# Reading a minibinder's interface, side chain by side chain

Picture a patch of protein surface where short helices, strands and loops meet, with hydrophobic side chains lying among charged ones and exposed backbone. It belongs to an ISP3 C-terminal domain-containing protein from Piroplasmida, and our 84-residue minibinder covers it with two helices.

Here is the target: MSVKTSFNNFFGLFNSCCAHGNSTKQETFDEDLEEQNFKEKLQDYLDVIVLLEDGTKLSCTLHVNCETSLVRIACDKQVREIDFASVKKILHTKDELSRIQTTGNSMNYNTTVAFHLLENGNCIPVSFSNTREKRMFLNILSPFIPT

And here is the starting binder: SRERRRRERERERREEIIKVAVNLLRRLREARRENEGDPEEERRLDEAERVAREHFVRAMRKYGMPEEDAAALFDRIYREVMSQ

Predicted structure:
Amino acid sequence: MSVKTSFNNFFGLFNSCCAHGNSTKQETFDEDLEEQNFKEKLQDYLDVIVLLEDGTKLSCTLHVNCETSLVRIACDKQVREIDFASVKKILHTKDELSRIQTTGNSMNYNTTVAFHLLENGNCIPVSFSNTREKRMFLNILSPFIPT
Amino acid sequence: SRERRRRERERERREEIIKVAVNLLRRLREARRENEGDPEEERRLDEAERVAREHFVRAMRKYGMPEEDAAALFDRIYREVMSQ
């Protein structure tokens, strides 16, 4: 077994064969760069909305540290740290999210994920600013937590 | 070629999954040592270890490792980390 990691190769430039070297390939590089920038933002702080069961929306910050395998959610003066191994699944489809009890039908399924925790089966719905953030979040976390 | 790039990406993802698993297990080992003699915490840590194994095997299979090989690899990593 090899434990050797090629971390730079994973996040380095993928030298795609450009049939023409024009805007289509540039858009692909911009999307990869955008995802890398988003991953760095996740390591610092990302502004998110946490949706409570009573329909309340809390402005929180989200931090993901892959080195310590921790998700941190900070809302006001409360901080909750969640191990990757404490998350059964990250719910993200309309079918999955529609089963979460919340008052007022305020959930935007296109921008929301939910951490389905092992403890008591609790879910923490988290809403991103847009669908691209949700997609990039899922791409970044899927190697570590079932989606 | 595209196939070569795909295999390289899968290999890189598997290596990242291994690194994350090692780091997670080290933290669980430390938590177990800090909470020795607390039955509730010991049960919680046992469950976390089972979930970590399940996540690892599923992820490694997604990126091209047979399930039995992924399980054997996790069990070897577990033994090495916990013996430190």

Every structure we discuss is a computer model, and every effect on binding is predicted from those models, not measured. A script picks the mutations, always in the binder, and each mutant is compared with the best design so far, the incumbent.

## The outskirts and helix 1

We begin with R44S+R76M. These arginines, in helices 2 and 3, have no lasting contact with the target. Predicted affinity decreases, and the model cannot place the mutant with confidence. The contacts offer no explanation.

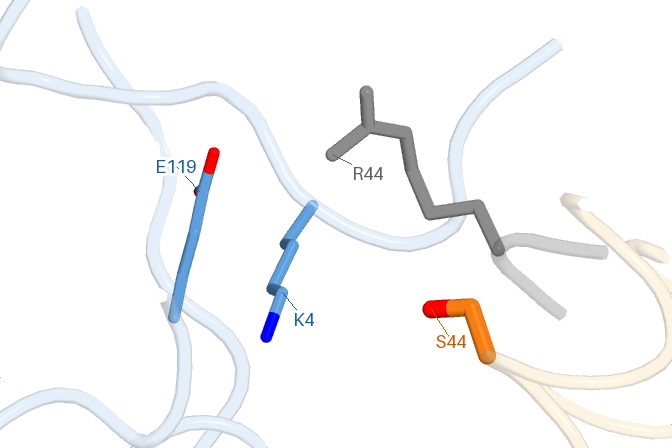
R44S near target K4 and E119, with the old side chain gray, the new one orange and target residues blue. Here and below, any dashes link polar atoms that lie close in one sampled model; some don't hold up in repeat predictions, and the text doesn't count them.

L24H changes a helix 1 leucine that rests against target S69 and A85. This mutant is a poorer predicted binder, with no dependable pose. Perhaps a rigid imidazole ring fits awkwardly between those small residues.

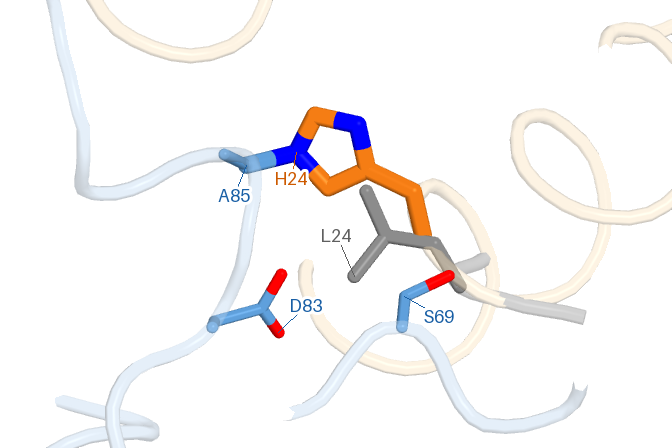
L24H with target S69, D83 and A85.

E12Q removes a charge early in helix 1, where the glutamate makes no steady contact. Predicted affinity is essentially unchanged, and we keep the incumbent. The pose moves, but glutamine finds no partner either.

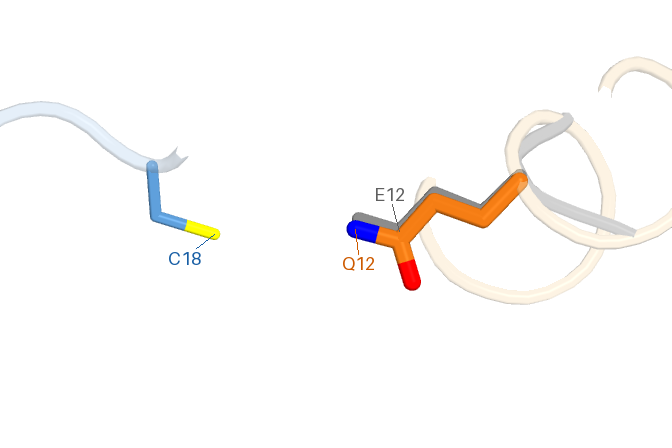
E12Q near target C18, with the old binder laid onto the new pose.

Now take L24Q+L28F, pairing the leucine against target S69 and A85 with one a turn along that has no regular partner. Predicted affinity increases sharply, and this becomes the incumbent. In a shifted pose, Q24 lies against S69 and hydrogen-bonds to target D83, while F28 packs against that same aspartate. Binder R27 switches its hydrogen bond from the backbone of S69 to the side chain. A flexible amide and a broad ring plausibly suit this polar patch, though we cannot divide the credit.

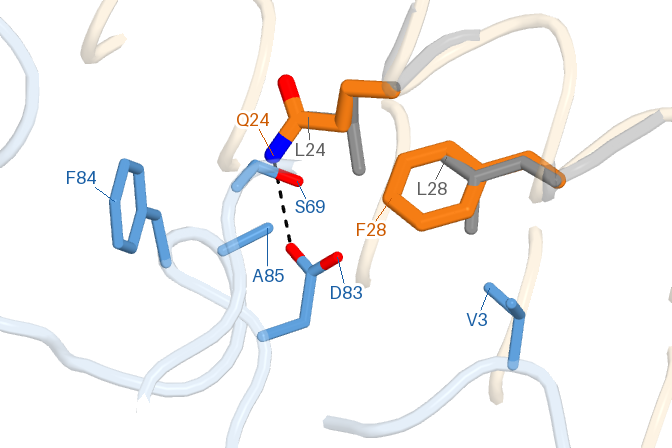
L24Q+L28F with target S69, D83 and A85, the old binder laid onto the new pose.

## Helix 2 and the exposed backbone

In V20Y+H55R, the valine in helix 1 touches target F144, while the histidine in helix 2 hydrogen-bonds to the backbone of target V87 and leans on P146. We expect a much weaker binder. Yet Y20 reaches target C66, S69, F84 and F144, and R55 adds a bond to the F84 backbone. The pose shifts, however: binder Q24 loses S69 and D83, and binder N23 loses its bond to the E67 backbone. Larger side chains may be buying contacts at their neighbours' expense.

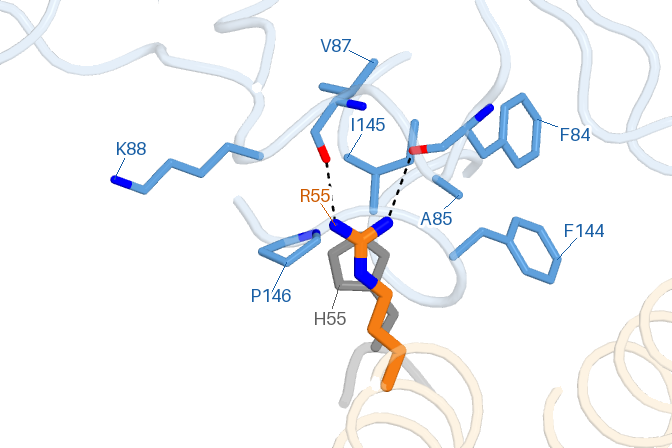
H55R with target F84, V87 and P146.

H55Q+R58I replaces that histidine along with an arginine that also rests on target P146. Predicted affinity is far lower. Q55 keeps P146 and bonds to the backbone of both F84 and V87, but I58 falls out of contact, the pose moves, and binder K19 loses a salt bridge to target E67. Backbone hydrogen bonds alone seem insufficient, although either mutation could be responsible.

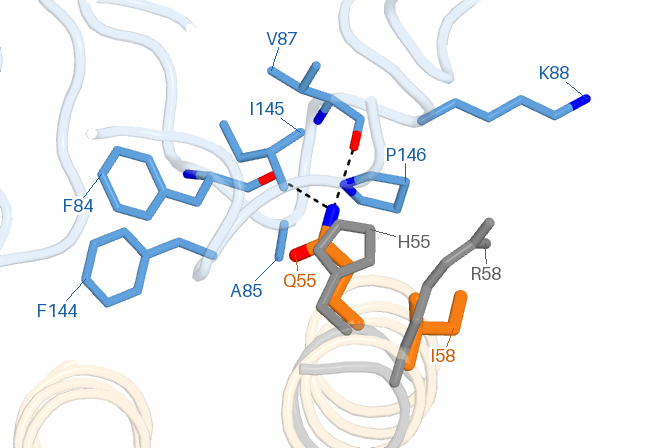
H55Q+R58I with target F84, V87 and P146.

What about H55M, changing only the residue between target V87 and P146? It is a much poorer predicted binder, and its placement is uncertain. Methionine cannot donate the histidine's hydrogen bond, which may be part of the reason.

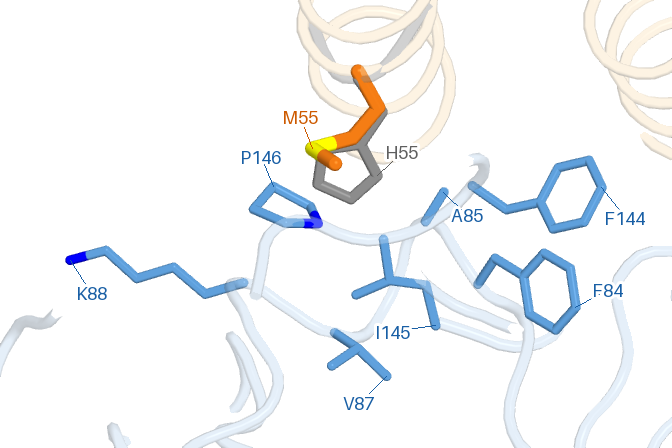
H55M with target V87 and P146, the mutant laid onto the earlier design's pose.

## Around both helices

R27Y+L45F alters a helix 2 leucine that just grazes target V3, plus a busy helix 1 arginine. R27 bonds to target S69 and the T68 backbone, lies against L70 and forms a salt bridge with D83. Predicted affinity decreases steeply, and no reliable pose emerges. Tyrosine cannot supply that salt bridge, making it the likelier cause, but F45 is not tested separately.

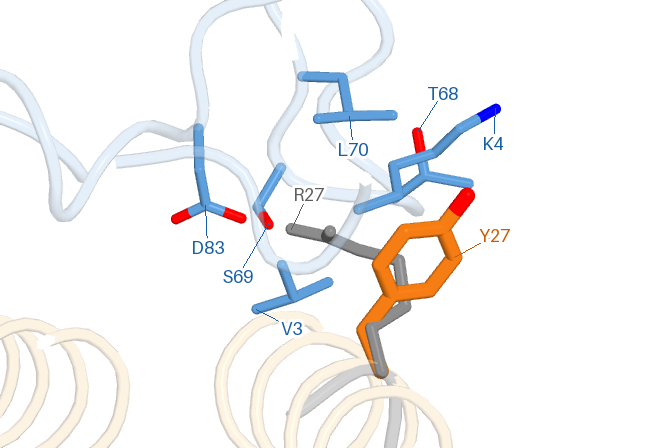
R27Y with target T68, S69, L70 and D83, the mutant laid onto the earlier design's pose.

Y63W enlarges a helix 2 ring that sits against target P143. This mutant is expected to be a far weaker binder. The tryptophan loses steady contact, although binder R58 gains a bond to the backbone of target S142. Aromatic rings often stack well on proline, but the bulkier indole apparently cannot settle here.

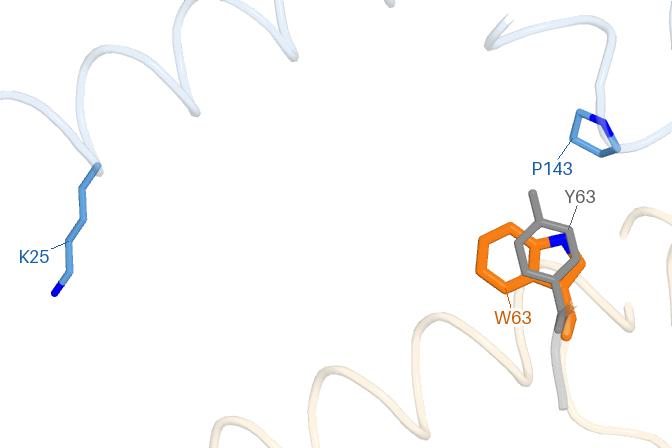
Y63W with target K25 and P143.

N23D concerns the helix 1 asparagine that touches target E67 and hydrogen-bonds to its backbone. Predicted affinity is much lower, and the pose becomes doubtful. Aspartate has nearly the same shape, but it lacks the amide donor and puts negative charge beside a glutamate; both probably hurt.

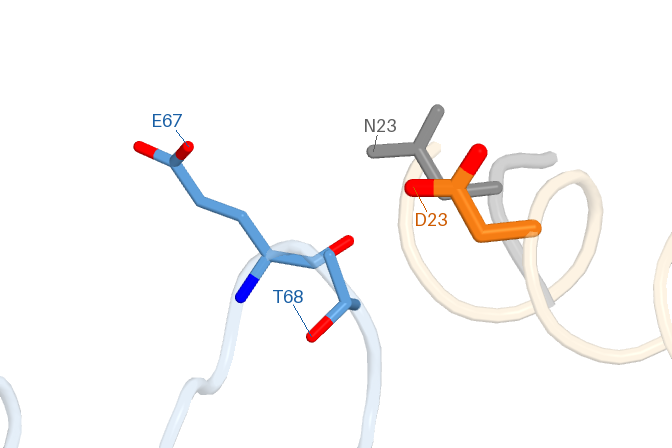
N23D with target E67 and T68.

With A48L, we change a helix 2 alanine that only brushes target A85. The result is a far better predicted binder and our new incumbent. Leucine packs against both A85 and S86, and binder R58 gains a bond to the target's S142 backbone. The longer hydrophobic side chain likely fills space that alanine leaves empty.

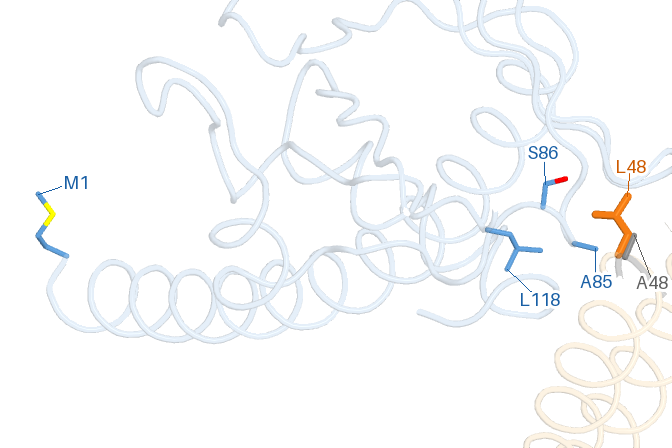
A48L with target A85, S86 and L118.

F28R+Y63V exchanges two rings, one against target D83 and the other against P143. Predicted affinity decreases greatly. R28 does form a salt bridge with D83, but binder Q24 trades its bond to D83 for one to S69, and binder R27 loses its own bond to S69. Meanwhile, V63 and binder I17 both lose P143. A new salt bridge seemingly cannot offset these losses, whichever mutation drives them.

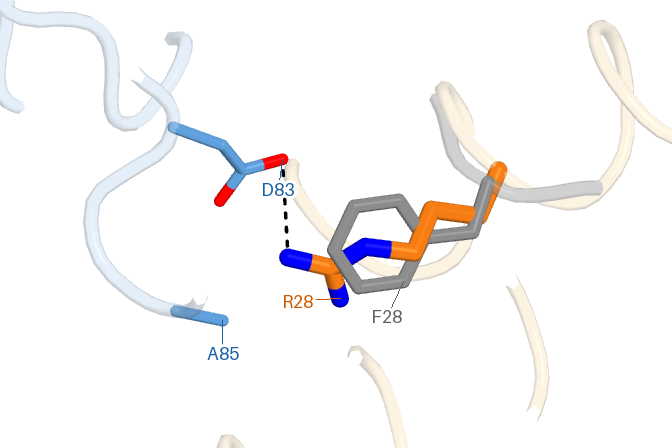
F28R with target D83 and A85.

A59G removes a helix 2 methyl group that makes only glancing contact with target P143. Predicted affinity increases, and this mutant takes over as incumbent. Glycine hardly touches the proline either, but binder I17 now reaches target F144, and binder K62 hydrogen-bonds to S142. Glycine usually costs helix stability; here it may let the neighbours settle closer.

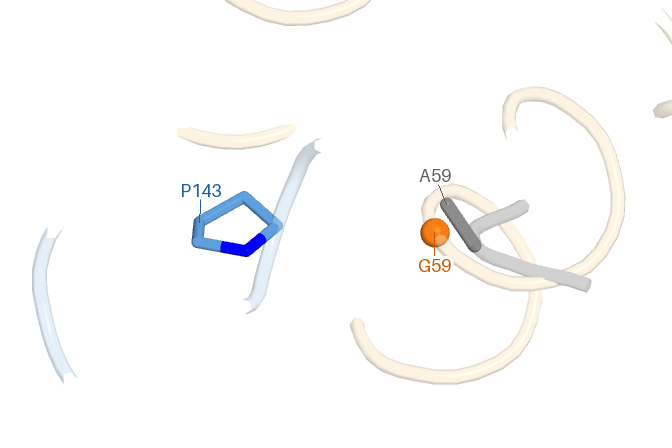
A59G with target P143.

## The start of helix 1 and the central contacts

R9K swaps an arginine with no persistent target contact for another positive residue. Predicted affinity holds about level, so the incumbent stays. Lysine is equally unengaged, which presumably explains it.

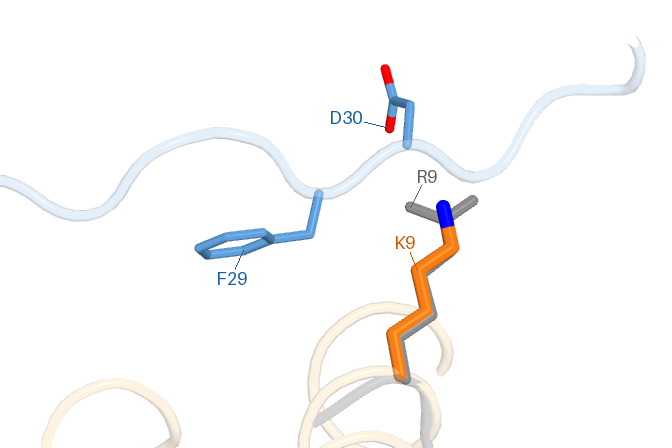
R9K near target F29 and D30, with the old binder laid onto the new pose.

H55E puts an acid where histidine meets target P146 and the V87 backbone. We expect a weaker binder. Glutamate retains P146 but loses the backbone bond, probably because a carboxylate cannot donate to a carbonyl. New contacts from binder V20 to target C66 and from binder R58 to the P143 backbone do not appear to compensate.

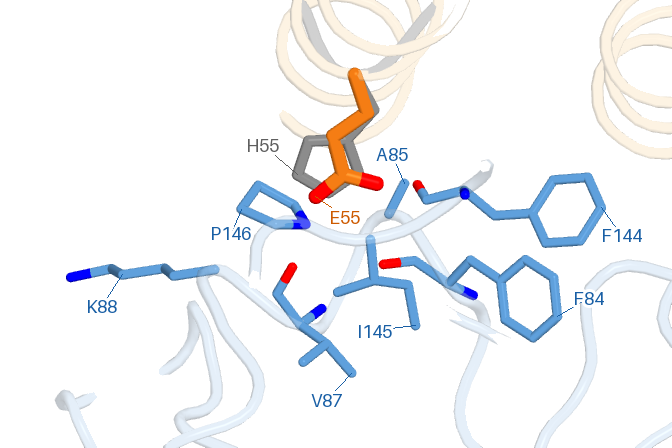
H55E with target V87 and P146, the old binder laid onto the new pose.

F28Y adds a hydroxyl to the ring against target D83. It is about as good a predicted binder as the incumbent, which we retain. Y28 keeps the packing and hydrogen-bonds to D83, but binder Q24 loses its bond there, and some packing elsewhere changes. One donor seems simply to replace another.

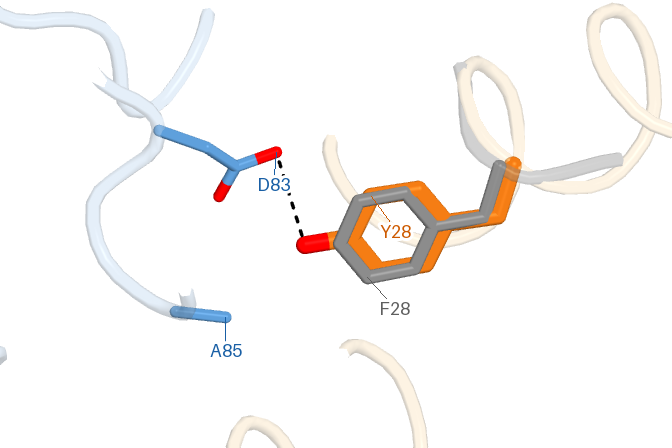
F28Y with target D83 and A85.

H55L places a branched hydrophobe at the histidine's site by target V87 and P146. Predicted affinity is far lower. Leucine still touches P146 but makes no backbone bond; binder V20 trades target F84 for C66, and binder V51 loses L118. Taken with the other substitutions, this suggests that histidine's shape and hydrogen bonding matter together.

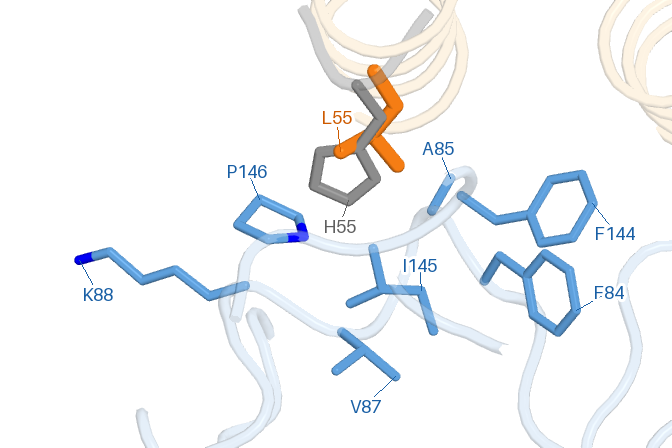
H55L with target V87 and P146.

## The whole interface

The best design carries L24Q+L28F+A48L+A59G. It is expected to be a much stronger binder than the start, and its interface is modelled with confidence.

Its sequence is: SRERRRRERERERREEIIKVAVNQLRRFREARRENEGDPEEERRLDELERVAREHFVRGMRKYGMPEEDAAALFDRIYREVMSQ

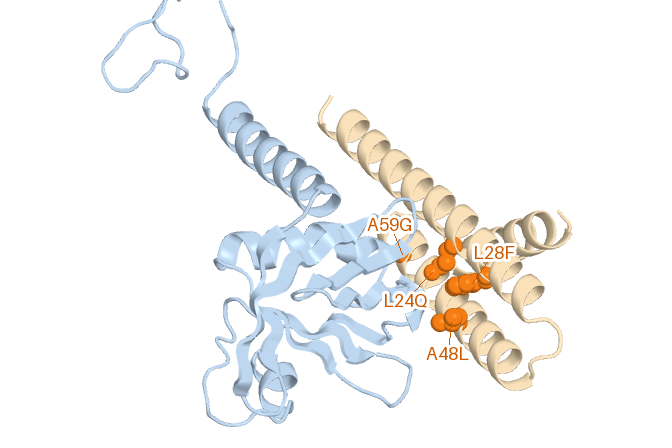
The final complex, with the target pale blue, the binder pale orange and the side chains that differ from the start as orange spheres.

So what does this target want? Along helix 1, the predictions favor a neutral amide at 23 for the target's E67 backbone, and arginine at 27 for T68, S69, L70 and D83. Beside them, they favor glutamine at 24 together with phenylalanine or tyrosine at 28, around target D83. Binder I17 and V20 cover the hydrophobic patch of target F84, P143 and F144, and binder E16 pairs with target K39, though none of these three is tested alone.

Along helix 2, they favor leucine at 48 against target A85 and S86, histidine at 55 for V87 and P146, glycine at 59, and tyrosine at 63 against P143. Binder V51 packs against target A85 and L118, while binder R58 and K62 bond to S142.

The predictions argue against acid at 23, histidine at 24, tryptophan at 63 and every tested replacement of H55. Above all, they warn against adding a contact that displaces the ones its neighbours already make.